# Reading a Nanobody Interface, Swap by Swap

The target is the carboxypeptidase regulatory-like domain-containing protein from Planctomycetaceae bacterium.

Target sequence: MKKLHCFILFFSLTAFLGCGGKYPLTGKVTFSDDGSPIPECIVFFVKDTFLAQGNVIKADGTYLVGSTGLKDGLPPGEYQVYIAGAQNVTTTPQGENIYTSQIDDKYRSVETSGLAFTVDGKKRRFDIQLDRAPQTGK

Starting nanobody, numbered sequentially along the chain: QVQLVESGGGLVRTGGSLRLSCAASGSISSINLAKWYRQAPGLQREWIATILSGGRVLYASSVEGRFTGSRENEETVYLYLNNLEPEDTAVYYCEVLTDSTIYYYWGQGTQVTVSS

The predicted pose of the binder on its target:
Amino acid sequence: MKKLHCFILFFSLTAFLGCGGKYPLTGKVTFSDDGSPIPECIVFFVKDTFLAQGNVIKADGTYLVGSTGLKDGLPPGEYQVYIAGAQNVTTTPQGENIYTSQIDDKYRSVETSGLAFTVDGKKRRFDIQLDRAPQTGK
Amino acid sequence: QVQLVESGGGLVRTGGSLRLSCAASGSISSINLAKWYRQAPGLQREWIATILSGGRVLYASSVEGRFTGSRENEETVYLYLNNLEPEDTAVYYCEVLTDSTIYYYWGQGTQVTVSS
Repeated sequence: MKKLHCFILFFSLTAFLGCGGKYPLTGKVTFSDDGSPIPECIVFFVKDTFLAQGNVIKADGTYLVGSTGLKDGLPPGEYQVYIAGAQNVTTTPQGENIYTSQIDDKYRSVETSGLAFTVDGKKRRFDIQLDRAPQTGK
Repeated sequence: QVQLVESGGGLVRTGGSLRLSCAASGSISSINLAKWYRQAPGLQREWIATILSGGRVLYASSVEGRFTGSRENEETVYLYLNNLEPEDTAVYYCEVLTDSTIYYYWGQGTQVTVSS
């Protein structure tokens, strides 16, 4: 078990409190209209000066917090959430890259996303439904 | 290959100020998030600031109130270093994540040297 050293030391209240308080988190990122997965995005969790990320690691939209290089979950508290990725890249015949968002731009900032999640050790799952970007040129 | 270029470092006296810049050597999609780090000789790399999409900045406690991160535009960020102290002497690096989820990791860095 990861963090077993801290868990074993929970008989020491101070050591347990010093090492504990991070909880694993998983979920799926999908489109709100049809439930289809969004496999190429990153979910950011922001609390005060703390930032964590969950990369989507599966084609079904599944993400894990700390899935790359991190061995911890999230400390308890209330998090603002925002989204990176979910962007198409097309290359013009002239060799220019054109980037277009698959999701509404409101999700790109904690101030506009409307996404939040509370880590309290009880819920280990946060599923996220995102509105598609408005169609252009129609 | 596109690389990040940190610039704006230099030699400054205690209490002085510098502005660091981080930009790509070529075209990238818009920056979602940028991080500033520093590394003094023989020490581990230290996170100092994260500039989020939308312009909110998170600071390490060691620099809060003295350093200010900001965006110049969609492809360039700054770090303003104020009230510098000798302990701020380090090579400063940036790391960028774009909206297309491409990471660009630090380049050669920019040296900041603060003399007494």

Every structure and every outcome below was computed, not measured: binding was judged from modelled complexes and how favorable their interfaces looked.

## 1. G54->R + D99->L

G54, in CDR2, came only marginally near the target's S109 and E111. D99, in CDR3, shared a backbone-to-backbone hydrogen bond with the target's G85. The two swaps brought in a long, positively charged side chain and a greasy one.

Against the reference, the G54->R + D99->L variant was predicted to lose on affinity. The starting design stayed the reference. The model gave no reliable placement for the variant, so its new contacts are unknown. One possible reason is that leucine gave up the negative charge at position 99, but the swaps came together and neither can be blamed alone.

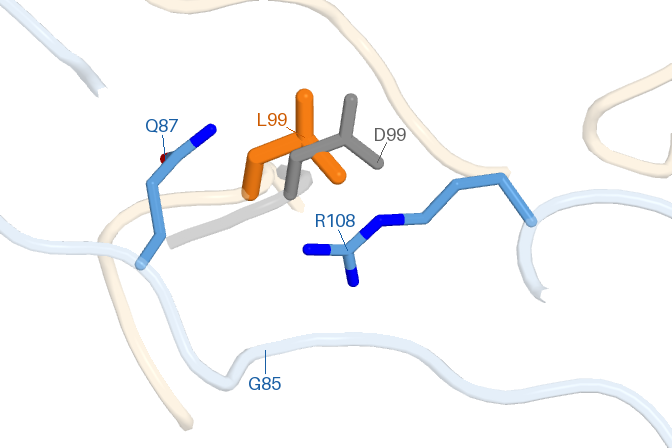
Close-up of D99->L laid onto the earlier design's pose, with the old side chain in gray, the new one in orange and the target's G85, Q87 and R108 in blue. Dashes in these pictures mark polar contacts in a single prediction; the text goes by what most predictions agree on, which may be fewer bonds.

## 2. I28->L + D99->E

I28, in CDR1, made only slight contact with the target's Y99. D99 still held its backbone hydrogen bond with G85. One swap exchanged two greasy side chains of similar size; the other kept the acid but lengthened it.

Summary for I28->L + D99->E: a predicted improvement, and the new reference. L28 now packed against the target's N97, I98 and Y99, while the backbone of E99 hydrogen-bonded to Q87. Elsewhere, I102 gained packing on I42 and Y104 a hydrogen bond to Q53, while S29 lost its packing on Y99 and N32 its hydrogen bond to Y82 and its packing on A84. The broader nonpolar contact at 28 may have helped, though the pair was not separated.

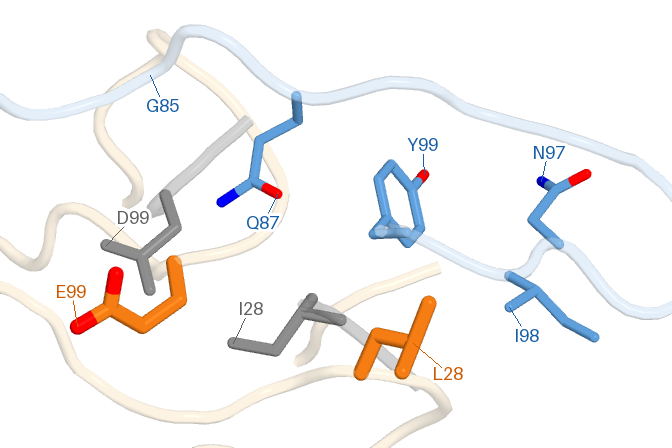
Close-up of D99->E and I28->L with the target's G85, Q87, N97, I98 and Y99.

## 3. L97->Y

L97, in CDR3, packed on the target's I42 and F44. The swap put a larger, aromatic side chain with a polar hydroxyl in its place.

Modelled in complex with the target, the L97->Y variant was seemingly a much weaker binder. The reference was unchanged. The predicted pose was too uncertain to yield new contacts. Tyrosine's extra bulk and polar group probably suited this nonpolar spot less well than leucine did.

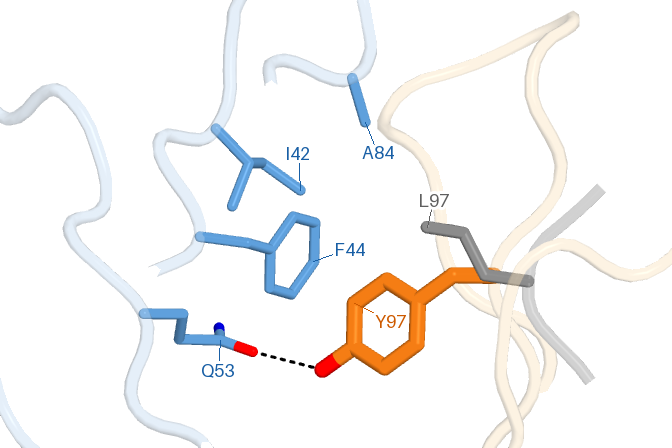
Close-up of L97->Y with the target's I42, F44, Q53 and A84.

## 4. L33->V + I102->L

L33, in CDR1, packed on the target's F44. I102, in CDR3, packed on E40 and I42. Both swaps kept the side chains nonpolar: the first made one smaller, the second changed only the shape of the other.

Against the reference, the L33->V + I102->L variant was predicted to lose heavily on affinity, and it was not carried forward. No dependable set of contacts came out of the model. Since greasy character was kept at both sites, size or shape may have mattered, but this pair alone cannot show at which one.

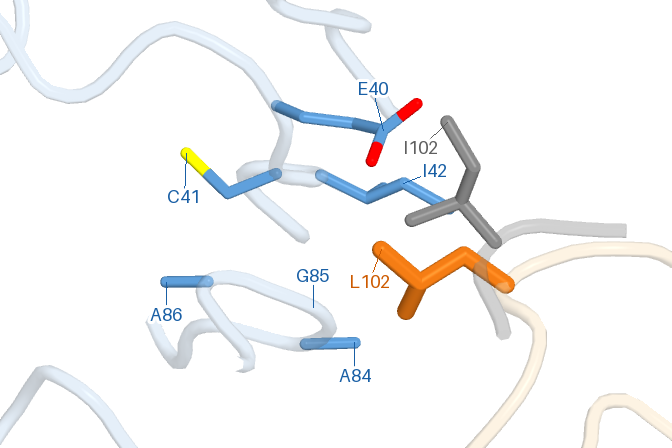
Close-up of I102->L laid onto the earlier design's pose, with the target's E40, C41, I42, A84, G85 and A86.

## 5. L33->V

Here the CDR1 swap was made by itself. L33 again started out packed on the target's F44, and valine offered a shorter nonpolar side chain.

Summary for L33->V: a large predicted setback, with the reference kept. The model could not place this variant with confidence either. Valine has less surface to lay against F44, which may be the reason. The single swap was enough to bring a large predicted loss in this background.

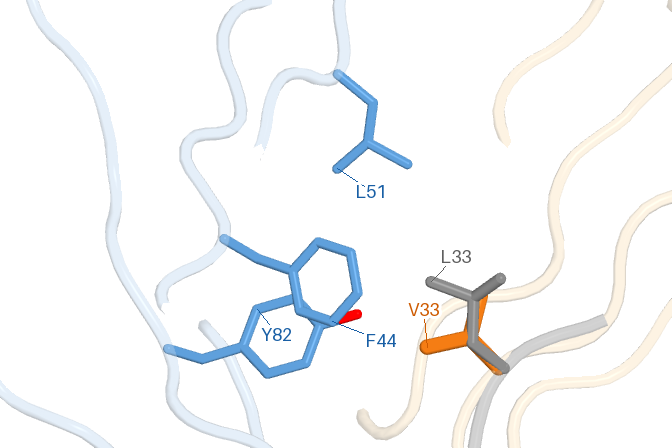
Close-up of L33->V laid onto the earlier design's pose, with the target's F44, L51 and Y82.

## 6. L58->K + S100->I

L58, in CDR2, packed on the target's V46 and T49. S100, in CDR3, packed on Y99. The swaps put a positive charge at the first site and a larger, greasy side chain at the second.

Modelled in complex with the target, the L58->K + S100->I variant was seemingly a far weaker binder, so the reference stood. Its contacts could not be read reliably. A charged lysine is likely a poor replacement for leucine beside V46, although the share due to S100->I remains unknown.

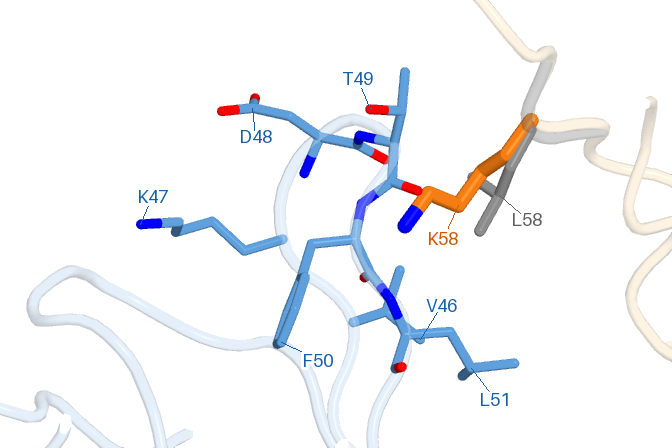
Close-up of L58->K laid onto the earlier design's pose, with the target's V46, K47, D48, T49, F50 and L51.

## 7. L33->Y

This swap returned to L33 and its packing on the target's F44, this time with a larger aromatic side chain that carries a hydroxyl.

Against the reference, the L33->Y variant was predicted to lose on affinity by a wide margin. The reference remained in place. The modelling left the variant's position unresolved. Tyrosine could in principle stack on F44, so its added size or polarity was probably the problem.

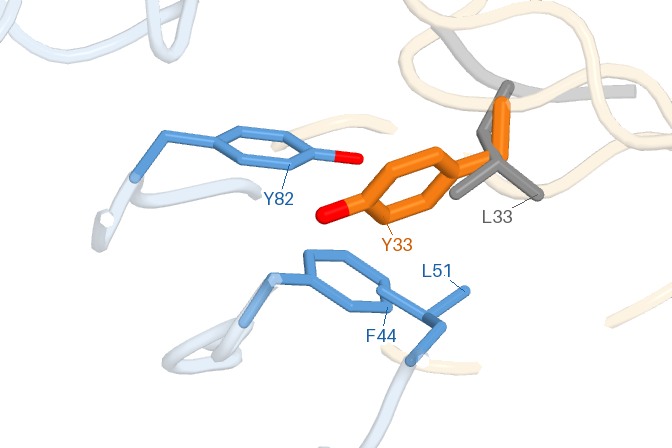
Close-up of L33->Y laid onto the earlier design's pose, with the target's F44, L51 and Y82.

## 8. L58->I

L58 packed on the target's V46 and T49. Isoleucine has the same atoms as leucine but branches closer to the backbone, so this swap tested shape with almost nothing else altered.

Summary for L58->I: a large predicted setback, and the reference held. No trustworthy pose was available to show what I58 touched. With size and polarity nearly constant, side-chain shape is the likeliest reason.

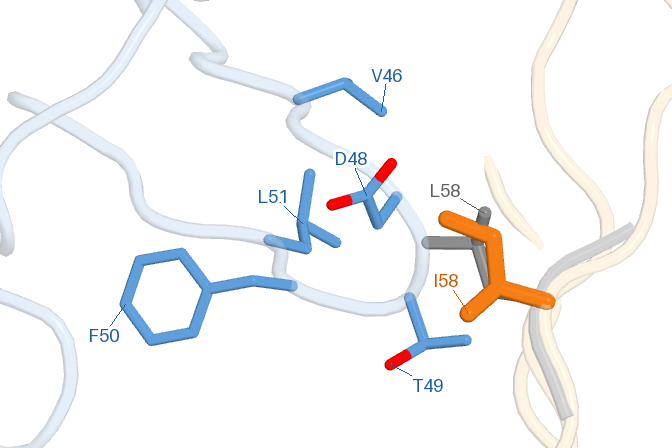
Close-up of L58->I laid onto the earlier design's pose, with the target's V46, D48, T49, F50 and L51.

## 9. S100->D

S100 packed on the target's Y99. The swap replaced a small, neutral side chain with a negatively charged one.

Modelled in complex with the target, the S100->D variant was seemingly a much weaker binder and was set aside. Its interface could not be resolved. A charge facing an aromatic ring, with nothing known to balance it, may have been unfavorable.

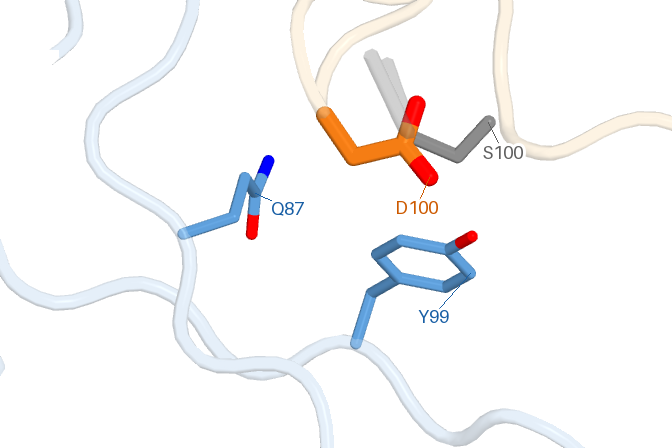
Close-up of S100->D laid onto the earlier design's pose, with the target's Q87 and Y99.

## 10. R56->K + I102->M

R56, in CDR2, hydrogen-bonded to the target's Q80, and I102 packed on E40 and I42. Lysine kept the positive charge at 56, and methionine put a longer, more flexible nonpolar side chain at 102.

Against the reference, the R56->K + I102->M variant was predicted to lose badly on affinity. The reference did not change. The new contacts were left undetermined. Lysine has fewer hydrogen-bonding groups than arginine, which may have weakened the link to Q80, but the effect cannot be assigned to either swap.

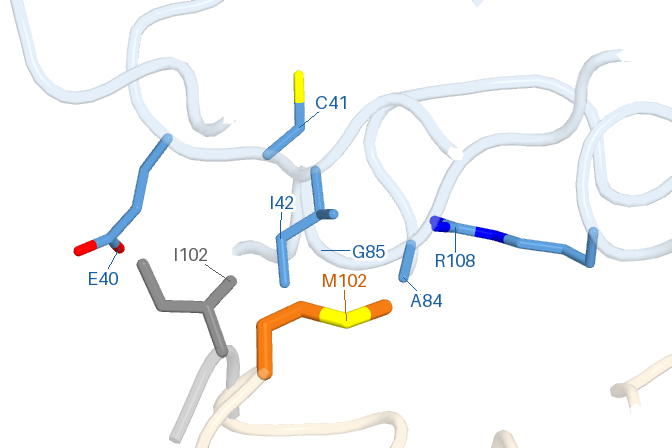
Close-up of I102->M laid onto the earlier design's pose, with the target's E40, C41, I42, A84, G85 and R108.

## 11. K35->Y

K35, near the end of CDR1, had only a fringe contact with the target's L51. The swap removed a positive charge and added an aromatic ring.

Summary for K35->Y: a large predicted setback, with no change of reference. The model offered no firm pose, and so slight an original contact does not explain so large a loss.

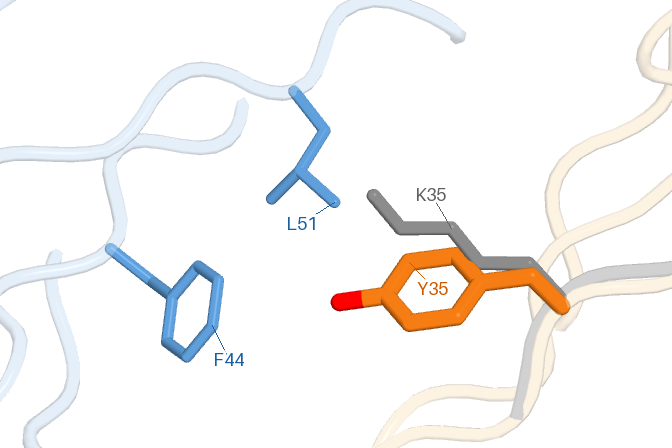
Close-up of K35->Y laid onto the earlier design's pose, with the target's F44 and L51.

## 12. T98->I + Y104->W

T98, in CDR3, had no steady contact with the target. Y104, also in CDR3, hydrogen-bonded to Q53. The swaps made position 98 greasier and gave position 104 a larger aromatic side chain.

Modelled in complex with the target, the T98->I + Y104->W variant was seemingly a stronger binder, and it became the reference. W104 packed on F44 instead of bonding to Q53, while I98 still had no steady contact. The unchanged E99 gained a hydrogen bond to the backbone of G85 and a salt bridge with R108. More aromatic surface on F44 may have helped, but the swaps were not tested apart.

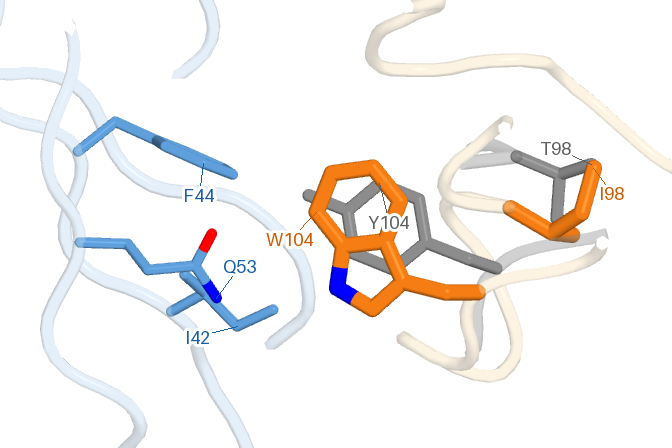
Close-up of Y104->W and T98->I with the target's I42, F44 and Q53.

## 13. L33->F + L58->E

L33 packed on the target's F44, and L58 on V46 and T49. Phenylalanine kept position 33 nonpolar but made it bulkier, while glutamate put a negative charge at position 58.

Against the reference, the L33->F + L58->E variant was predicted to lose on affinity by a large margin and went no further. Its contacts stayed unclear. A charge beside V46 is a plausible cause, though the part played by F33 cannot be separated out.

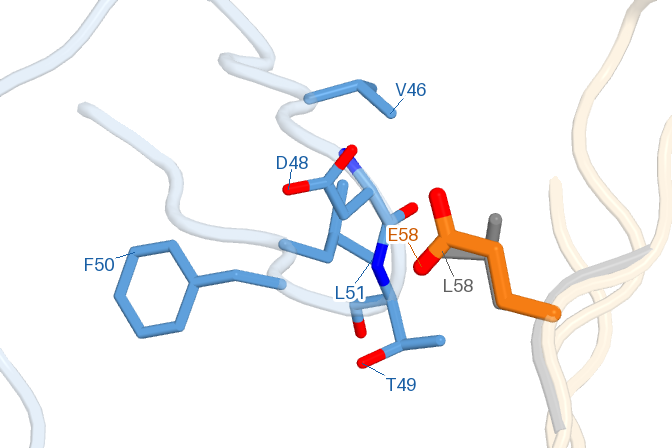
Close-up of L58->E laid onto the earlier design's pose, with the target's V46, D48, T49, F50 and L51.

## 14. L28->N

By now L28 packed on the target's Y99. The swap exchanged its greasy side chain for a polar one.

Summary for L28->N: a predicted improvement, carried forward as the reference. N28 kept the packing on Y99 and added a hydrogen bond from its side chain to the backbone of N97. Leucine's side chain cannot form such a bond, which probably accounts for the gain.

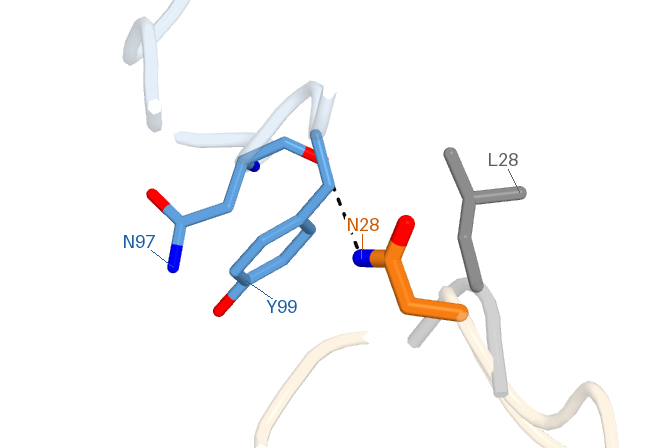
Close-up of L28->N with the target's N97 and Y99.

## 15. Y103->R

Y103, in CDR3, had no steady contact with the target in this reference. The swap replaced an aromatic side chain with a positively charged one.

Modelled in complex with the target, the Y103->R variant was seemingly a stronger binder, and it took over as the reference. R103 had no steady target contact either, so the contacts do not explain the gain.

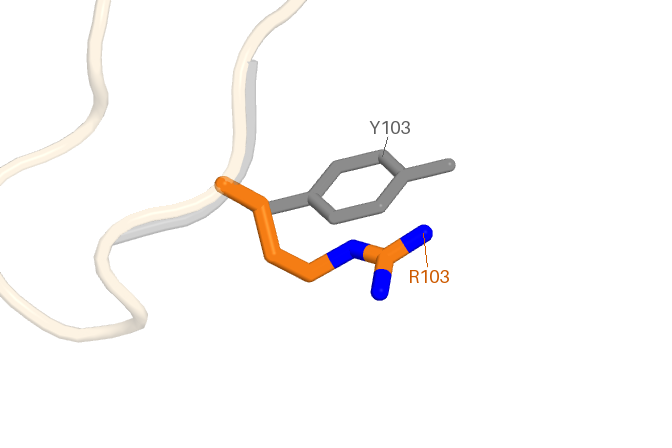
Close-up of Y103->R, with no target residue near enough to be drawn.

## 16. E99->Y

The binder's E99 hydrogen-bonded to the backbone of the target's G85, and packed on and formed a salt bridge with R108. The swap exchanged its negative charge for a neutral aromatic ring.

Against the reference, the E99->Y variant was predicted to lose heavily on affinity, and the reference was retained. The new tyrosine packed on Q87 and R108 and hydrogen-bonded to R108, but the salt bridge and the bond to G85 were gone. N32 also lost its hydrogen bond to Y82, T101 its packing on the target's Y99, and I102 its packing on C41. Losing the charge that paired with R108 is the likely main cause.

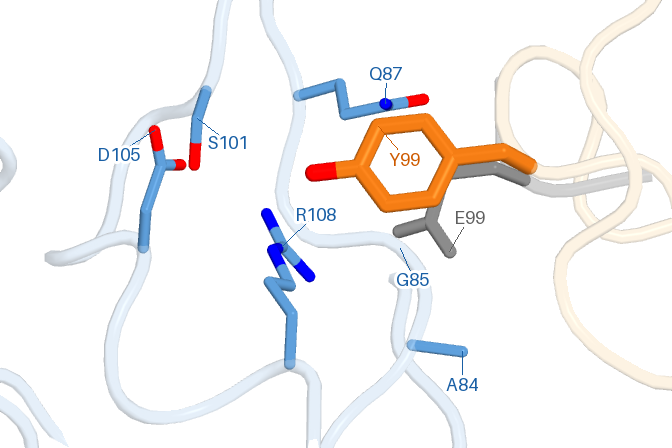
Close-up of E99->Y with the target's A84, G85, Q87, S101, D105 and R108.

## 17. S30->G + W104->Y

S30, in CDR1, had no steady contact with the target, and W104 packed on F44. The swaps removed a small side chain and restored the earlier tyrosine at 104.

Summary for S30->G + W104->Y: a neutral change by prediction, so the reference was kept. Y104 packed on and hydrogen-bonded to Q53 but gave up F44, and T101 lost its packing on the target's Y99. The polar contact may have offset the lost aromatic packing.

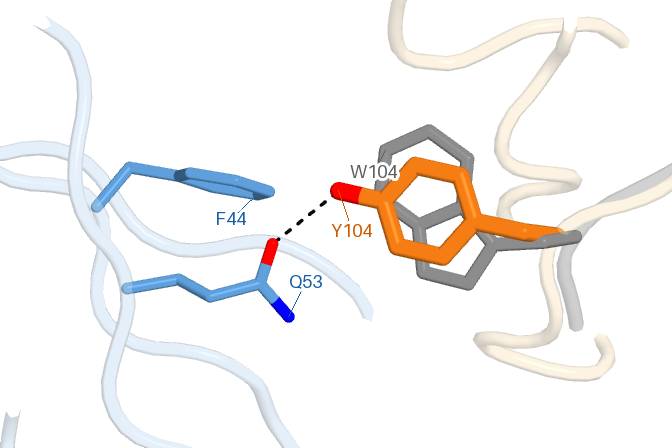
Close-up of W104->Y with the target's F44 and Q53.

## 18. L33->V + I102->L

This pair had been tried before, in an earlier background. L33 packed on the target's F44, and I102 now packed on E40, C41, I42 and A84.

Modelled in complex with the target, the L33->V + I102->L variant was seemingly no different as a binder, and the reference stayed. V33 still packed on F44, and L102 exchanged E40 for G85. W47 gained packing on T49, R56 packing on V110, and W104 a hydrogen bond to Q53, while N28 lost its bond to N97 and T101 its packing on Y99. These gains and losses may have balanced out.

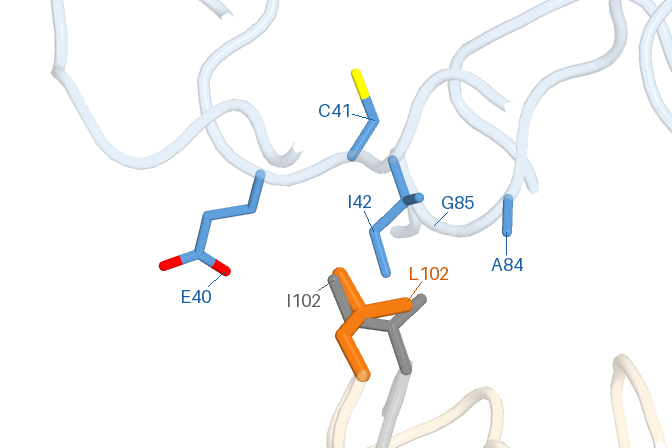
Close-up of I102->L with the target's E40, C41, I42, A84 and G85.

## The final reference

The best design overall was the Y103->R variant, which differs from the start by I28->N, T98->I, D99->E, Y103->R and Y104->W. It was predicted to bind far better than the starting nanobody.

Final sequence: QVQLVESGGGLVRTGGSLRLSCAASGSNSSINLAKWYRQAPGLQREWIATILSGGRVLYASSVEGRFTGSRENEETVYLYLNNLEPEDTAVYYCEVLIESTIRWYWGQGTQVTVSS

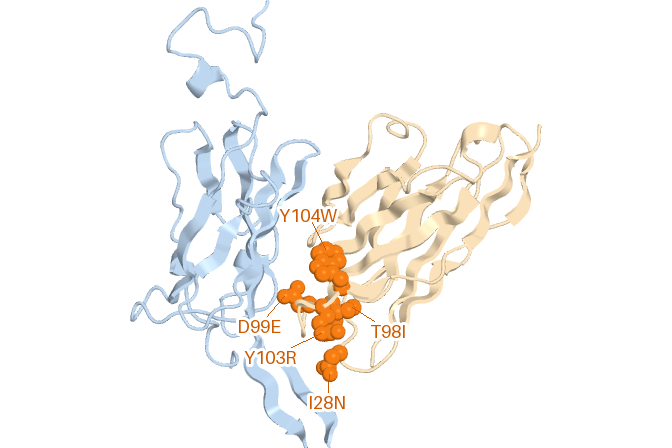
The whole final complex, with the target in pale blue, the binder in pale orange and the side chains that differ from the start as orange spheres.

## What this target wants from a binder

The predictions favor a nonpolar core ringed by a few well-matched polar contacts. In the core, L97 covers I42 and F44, L33 covers F44, L58 covers V46 and T49, and I102 covers E40, C41, I42 and A84. L52 adds packing on V46 and L51, though it was never varied.

Leucine is the safest choice at 58, where even isoleucine was predicted to do far worse, and at 97, where tyrosine was. At 33, valine and tyrosine each brought a large predicted loss, yet valine paired with I102->L was neutral in the later background. A swap's value can therefore depend on the rest of the design. At 104, an aromatic side chain is favored, but whether tryptophan beats tyrosine is unsettled.

Around the core, position 99 wants an acid: glutamate can pair with R108, and tyrosine was a poor substitute. Asparagine suits 28, where it can both pack on Y99 and bond to N97. R56, with its bond to Q80, is best kept, although lysine was tried only alongside another swap. S100 is best left small and uncharged, since aspartate was predicted to be much worse there.

The main things to avoid are charge at 58 or 100, loss of the acid at 99, and a change at K35, whose importance the contacts do not explain. The predicted benefit of R103 is equally unexplained, so it is a result to test and not a rule to copy.